Side-chain substitutions in a minibinder against janus-B

The target was sex-regulated protein janus-B from Drosophila melanogaster.

Target sequence: MKMFKSLRLLPHIVSPFQKCYSTDLISLVGVPRVKITKGQNRYLLVNIHTHGFTKYGRVIVRGADVDNHLAVFDSILEELEPEGICAKILGGGRILNEAENKKIKIYGTSRTFGGADHTRTRNILQAWTTYKDFKITVKQ

Starting binder sequence: NSKEEMYEFMDKYGAVMELLQFLYKNANKVLKDPKRAAEAQRAIKDFMKILQKEYREGMREFRAQ

Here is the predicted structure of the unmutated complex.
Amino acid sequence: MKMFKSLRLLPHIVSPFQKCYSTDLISLVGVPRVKITKGQNRYLLVNIHTHGFTKYGRVIVRGADVDNHLAVFDSILEELEPEGICAKILGGGRILNEAENKKIKIYGTSRTFGGADHTRTRNILQAWTTYKDFKITVKQ
Amino acid sequence: NSKEEMYEFMDKYGAVMELLQFLYKNANKVLKDPKRAAEAQRAIKDFMKILQKEYREGMREFRAQ
Repeated sequence: MKMFKSLRLLPHIVSPFQKCYSTDLISLVGVPRVKITKGQNRYLLVNIHTHGFTKYGRVIVRGADVDNHLAVFDSILEELEPEGICAKILGGGRILNEAENKKIKIYGTSRTFGGADHTRTRNILQAWTTYKDFKITVKQ
Repeated sequence: NSKEEMYEFMDKYGAVMELLQFLYKNANKVLKDPKRAAEAQRAIKDFMKILQKEYREGMREFRAQ
């Protein structure tokens, strides 16, 4: 796997900021912005940040073929808790990922977590390299 | 697999650069001492140049495959 040789220096570059708030900004950078499956997904739009430094957050998309949005939330906690990362759910909905046709549809809401800003989700997916040439639509 | 490796490389670069740009823009708000903020900004700027060079080299290698 091709790696950046100089990334070993990243902790030294960010250390002045981490010392101020006792946080690990490196852990945030390592969290993939998008994880969804092929086909039907219930998804959550999530702001993540370290517990002590809330001024820098990342918005991530997490989807899975599950029966309810709470199952998506549970998997997010399992991913993030070992890293000391806090999550704030921004809402949810559904993603239909027709990967074979290079099409994604974003729609619906979550009864548990409310509706997400689907335009924001579309922009995140469109910037993700796997989906950069997909047709991504939002339906209200 | 090599296409997947290239995508991971590109996405990793973007995530790191996003953090560095945020820290650069907000150094004075986060750090108390203007001298410490200026030193951090210089270090970030120099590091981004190094990463950008490594990114360009890595992308040339992927495209040559």

All structures and binding outcomes described here were computed, not measured.

1. The starting binder was the template for Y7D+G14K, both in its first helix. Y7 had rested against target T129 and T130, while G14 had no lasting partner. The variant ranked far better and became the template. D7 hydrogen-bonded to the target loop at W128, T129 and T130, and K14 only grazed target A127. Nearby, binder D11 left target T129 and formed a salt bridge with R33. Removing the bulky tyrosine may have let the helix settle differently, and lysine favors a helix more than glycine does, but neither substitution could be credited alone.

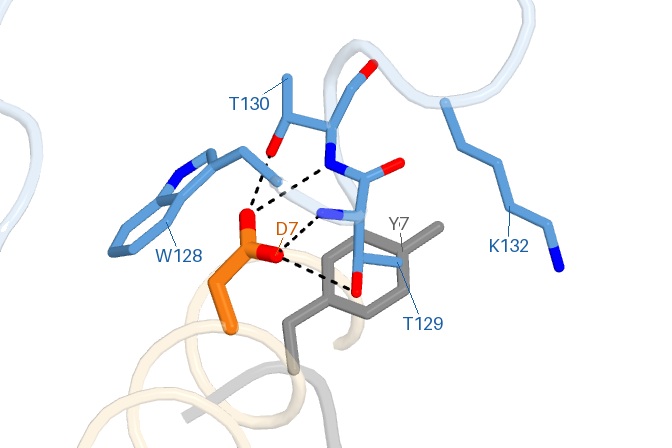
Y7D beside target W128, T129 and T130, with the old side chain gray, the new one orange and target residues blue. Dashes in these pictures mark polar contacts in a single prediction; the description keeps to bonds found in a majority of the models.

2. In M6L+D7H+Y13I+A27F, binder M6 and D7 had engaged the target loop around T129, Y13 had met target F4, and A27 target F17. The ranking was essentially unchanged, and the template was kept. L6 and I13 had no persistent partners, H7 retained a hydrogen bond to target T130, and F27 still met F17. The interface apparently tolerated these changes, although opposing effects could have cancelled.

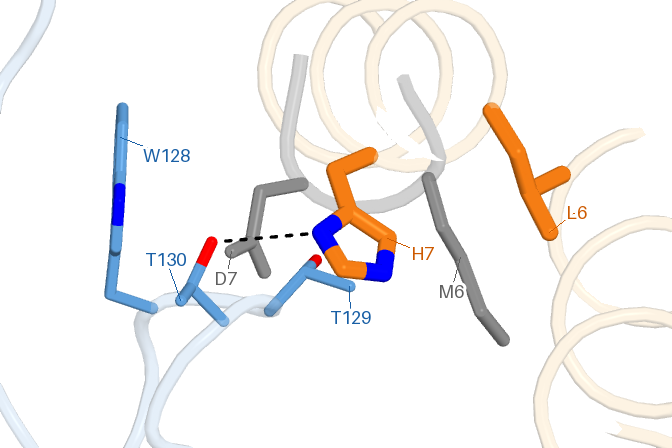
D7H and M6L with target W128, T129 and T130.

3. Y13L+N26W+E54V+G58E involved both binder helices. Y13 had touched target F4, and E54 had hydrogen-bonded to the target backbone at K5 and S6. N26 and G58 had only brushed target Y21 and K2, respectively. A predicted loss followed, so the template stood. L13 and V54 moved toward target M3, W26 found no regular partner, and E58 skimmed the target's N-terminus. Binder F9 and K12 also lost target F4. Valine's side chain cannot accept hydrogen bonds as glutamate's does, a plausible but unisolated cause.

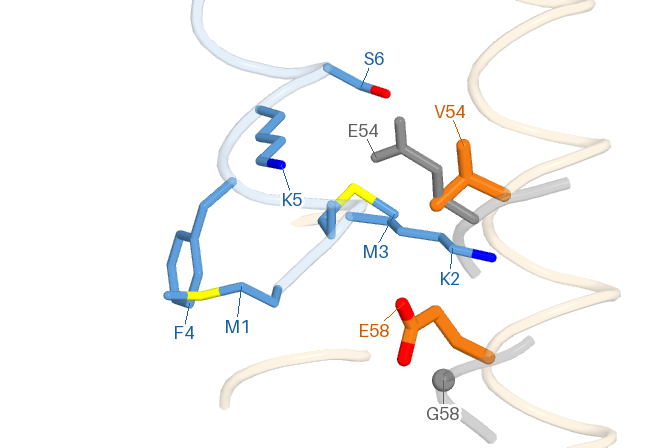
E54V and G58E with target residues M1 through S6.

4. A15V enlarged a small first-helix residue that lay against target V29. It ranked worse and was set aside. V15 kept that contact and reached target R58, but binder V16 lost V29, and binder D11 lost its hydrogen bond to the backbone of target R33. The branched side chain probably crowded a close-fitting site and displaced its neighbors.

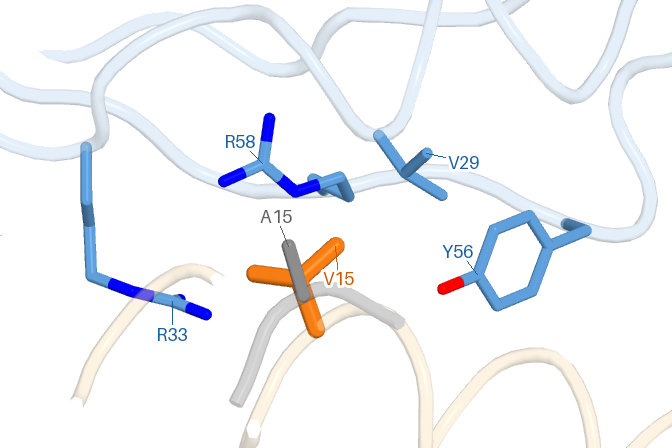
A15V with target V29, R33, Y56 and R58.

5. F22M replaced a first-helix ring that had lain against target Y21, K55 and Y56. The result was a predicted loss, and the template retained phenylalanine. M22 reached only Y56, and the backbone of binder L19 lost its hydrogen bond to that tyrosine. A flexible thioether seemed a poor substitute for a broad, rigid ring on this partly aromatic surface.

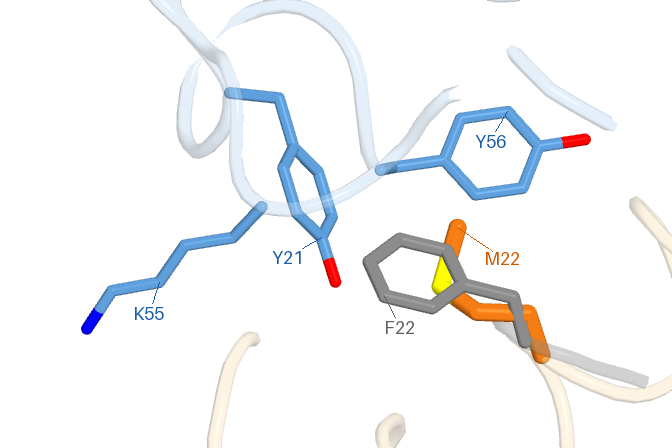
F22M with target Y21, K55 and Y56.

6. D7A removed the binder carboxylate that had hydrogen-bonded to target W128, T129 and T130. The variant ranked level with the template, which was retained. A7 simply touched T129, while binder M10 gained contact with that residue and binder D11 bonded to its backbone. These neighbors may have compensated. The aspartate's bonds thus seemed dispensable, suggesting that the predicted gain of variant 1 owed more to losing Y7 or acquiring K14.

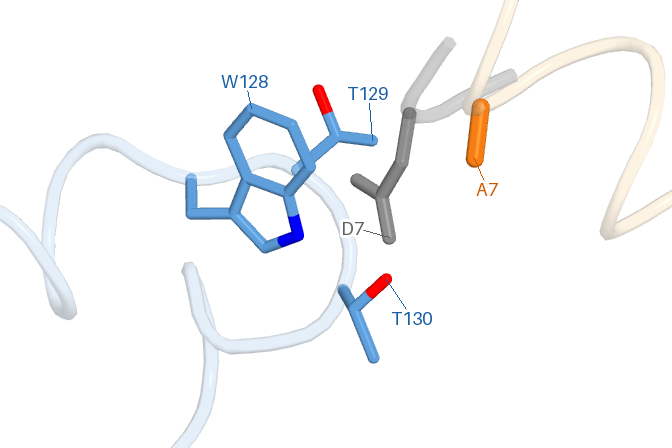
D7A with target W128, T129 and T130.

7. L23Y altered a first-helix position that had contacted target V14 and F17. It ranked slightly better and became the template. Y23 preserved both contacts and extended to target Y21 and L25, while binder L19 gained target I26. The longer aromatic side chain probably covered a little more of this hydrophobic surface.

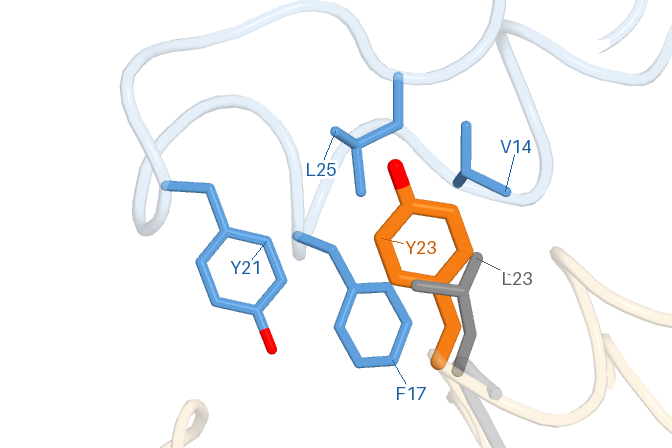
L23Y with target V14, F17, Y21 and L25.

8. D7A+A43S combined removal of the hydrogen-bonding aspartate with a change in the second helix, where A43 had only grazed target I13. The predicted loss was large, and neither substitution was kept. A7 lay against target W128 and T129, S43 remained marginal, and binder K12 and V16 lost target L7 and L10, respectively. Because D7A alone had been neutral on the previous template, suspicion fell on serine, a weaker helix former, or on the combination. The contacts did not explain the size of the loss.

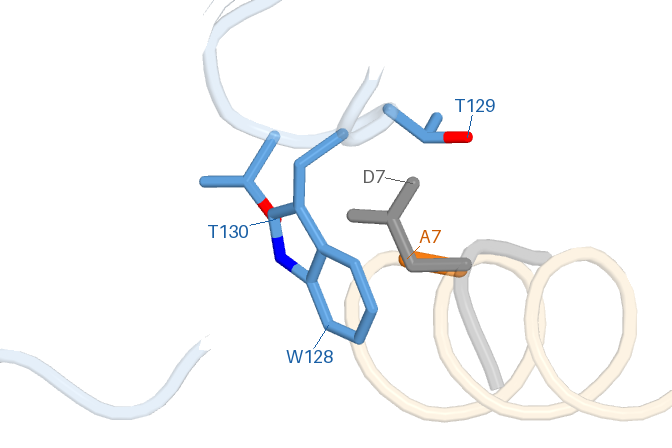
D7A beside the target loop residues W128, T129 and T130.

9. E18D+A43E shortened binder E18, which had formed a salt bridge with target R33, and placed a charge near target I13. No appreciable change in rank resulted, and the template remained. D18 hydrogen-bonded to target Y56 instead, while E43 lightly brushed target H12 and I13. Either the new bond offset the lost salt bridge, or that bridge had contributed little.

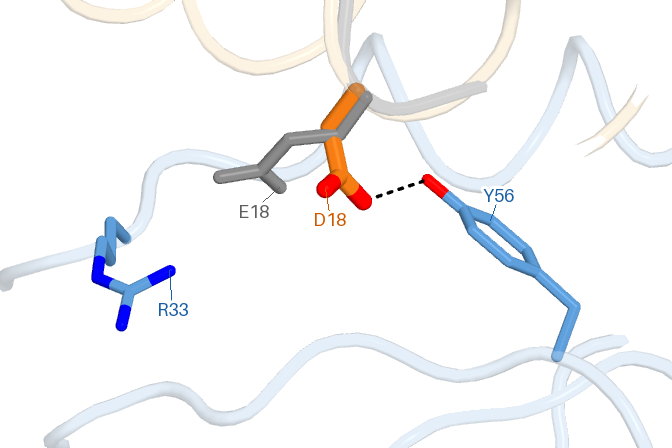
E18D with target R33 and Y56.

10. D7A+K12R+E18G+F47Y again changed the binder acids facing the target's T129 loop and R33. K12 had touched target F4 and L7, and F47, in the second helix, had covered target S6, L9, L10 and I13. The variant ranked about the same and was not adopted. Y47 kept those contacts and added hydrogen bonds to the target backbone, as R12 did at V29. A7 stayed against the loop, and G18 scarcely reached target Y56. The new bonds may have balanced those lost, and neither acid appeared essential.

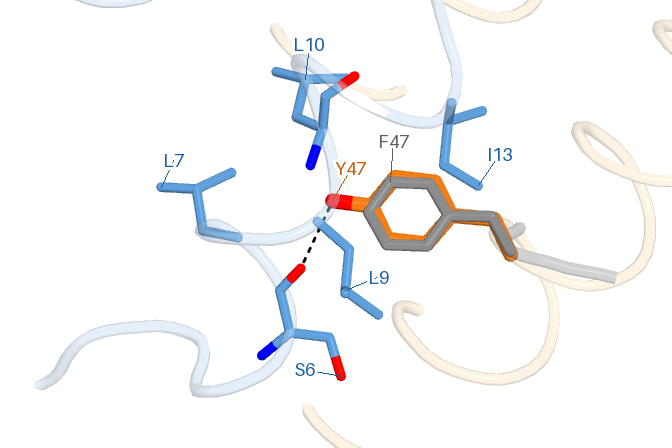
F47Y with target S6, L7, L9, L10 and I13.

11. D11S+K12T+L19Y+I44G followed. Binder D11 had formed salt bridges with target R33 and R58, and K12 had met target F4 and L7. L19 had nestled among target L25, I26, V29 and Y56, and I44 against target F17. This variant ranked far worse and was discarded. No reliable binding arrangement was predicted, so new contacts could not be assigned. Lost charge pairing, crowding at position 19 and a helix-weakening glycine were all possible causes.

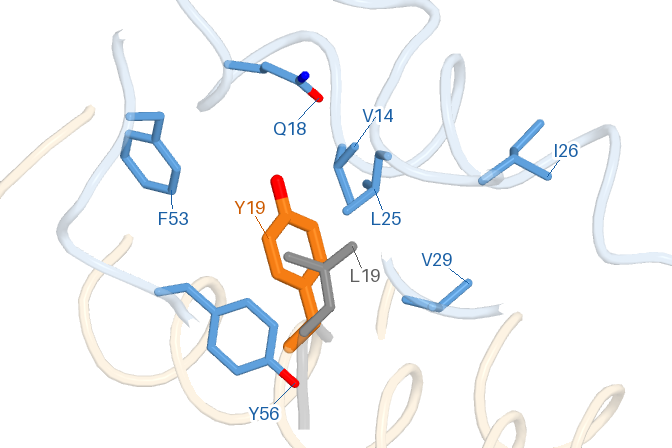
L19Y with target residues including L25, I26, V29 and Y56.

12. D11Y+K12F+F47W+E54W introduced large aromatic side chains into both binder helices. D11 had paired with target R33 and R58, K12 and F47 had lined the target's N-terminal region, and E54 had bonded to its backbone at K5 and S6. The template was kept after a large predicted loss. The binder could not be placed with confidence. Excess bulk and the removal of polar anchors were likely contributors; D11 had also been replaced in variant 11, but never alone.

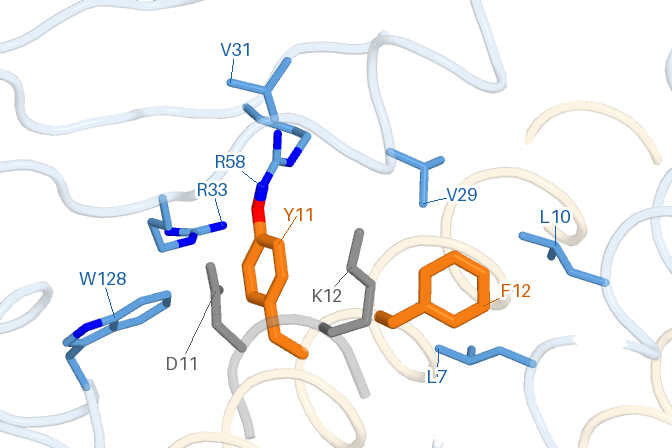
D11Y and K12F with target residues including L7, R33, R58 and W128.

13. E18D+Y23L+V30L+R36Q included a return to leucine at position 23. Binder E18 had paired with target R33, and Y23 had spanned target V14, F17, Y21 and L25. V30, ending the first helix, had touched target C20 and Y21, while R36 had grazed target P16. A predicted gain made this the template. L30 contacted target F17, Y21, F53 and K55, and its backbone hydrogen-bonded to Y21. D18 bonded to target Y56, L23 kept only V14 and F17, and Q36 stayed peripheral. Leucine's longer reach at position 30, linking a target helix and loop, offered the likeliest explanation, though no variant isolated it.

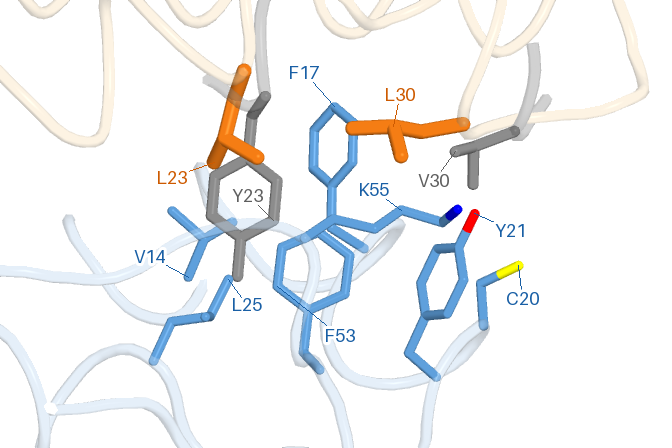
V30L and Y23L with target residues including V14, F17, Y21, F53 and K55.

14. G58W placed a large ring late in the second helix, where glycine had hardly reached target K2. The ranking held steady, and the template kept glycine. W58 lay against K2, but binder F9 and F62 lost their contacts with it. The tryptophan seemed merely to take over a partner that was already engaged.

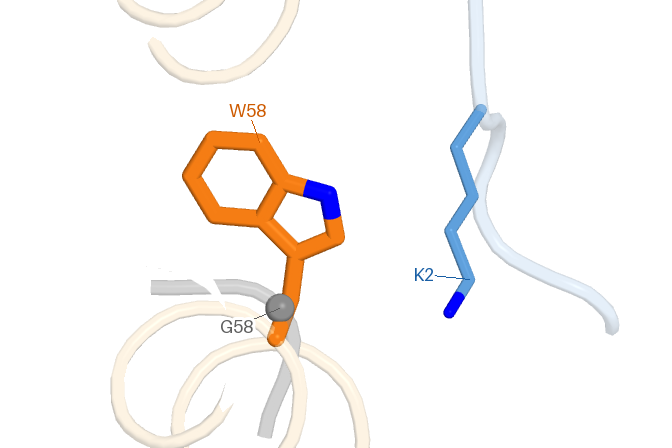
G58W with target K2.

15. In D7A+K29E+R56E+F62L, binder D7 had bonded to the target's T129 loop, K29 had skimmed target Y21, R56 had lacked a consistent partner, and F62 had met target K2. Neither gain nor loss was evident in the prediction, and the template stayed. A7 touched T129, E29 remained marginal, and E56 and L62 made no sustained contact. The charge reversals were probably tolerated because they lay outside the core of the interface.

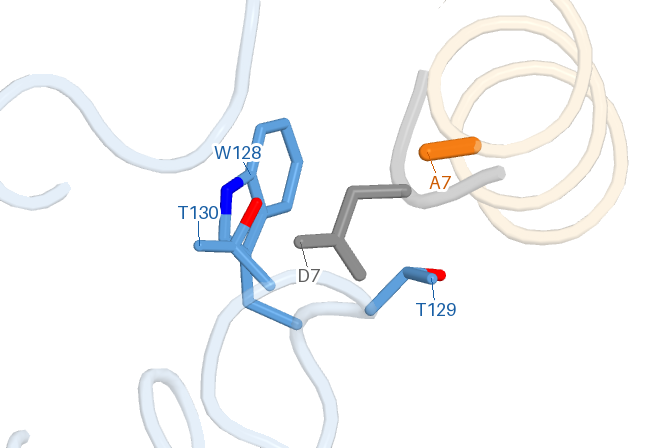
D7A shown against target W128, T129 and T130.

16. A43E alone changed the second-helix alanine that had lightly touched target I13. It ranked on a par with the template and was not carried forward. E43 formed a hydrogen bond to target H12. At the rim of an interface such a bond competes with water, which may explain why it brought no predicted gain.

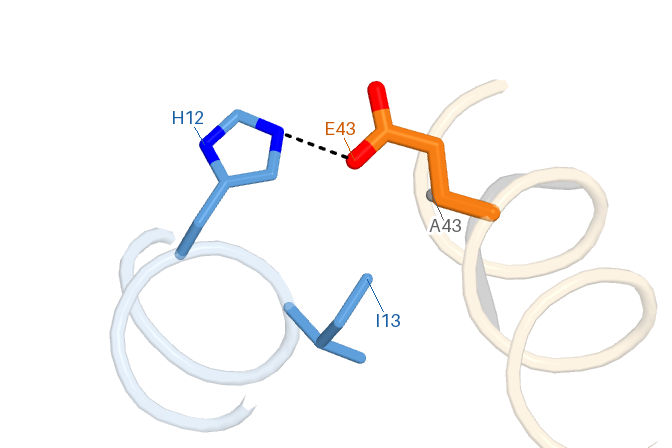
A43E with target H12 and I13.

The best design was variant 13, which ranked far better than the starting binder and had a confidently predicted interface. It differed from the start by Y7D+G14K+E18D+V30L+R36Q.

Final binder sequence: NSKEEMDEFMDKYKAVMDLLQFLYKNANKLLKDPKQAAEAQRAIKDFMKILQKEYREGMREFRAQ

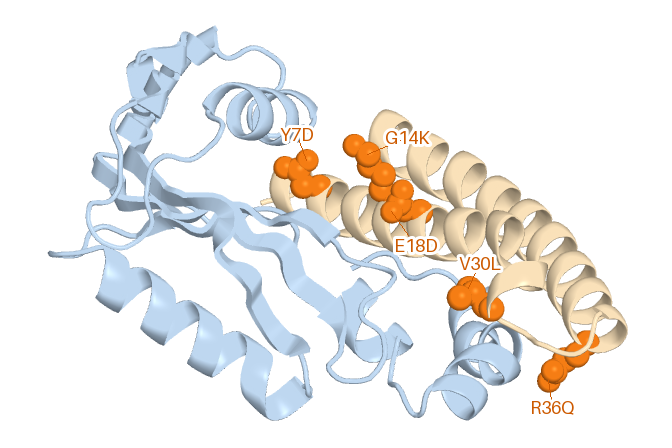
The final complex, with the target pale blue, the binder pale orange and side chains that differ from the start as orange spheres.

The predictions favored a mostly hydrophobic binder face with well-matched side-chain sizes. Single substitutions gave the clearest evidence: a small alanine at 15 against target V29, an aromatic ring at 22 against target Y56, and a slight preference for tyrosine at 23, although leucine served in the best design. Binder L19 lay among target L25, V29 and Y56, while binder L23, L30, L31 and I44 surrounded target F17. Binder F47 covered target L9, L10 and I13, and binder F9, L51 and Y55 met target F4.

Combined substitutions, less decisively, favored leucine at 30, a residue smaller than tyrosine at 7 together with lysine at 14, and retention of binder D11 near target R33 and binder E54 at the backbone of target K5 and S6. Positions 18 and 58 and the peripheral charges were permissive. The predictions disfavored valine at 15, methionine at 22, D7A paired with serine at 43, and combinations that removed the acids at 11 or 54 while adding bulk or a helical glycine. Extra contacts often brought no predicted benefit when they lay at the rim or displaced existing ones.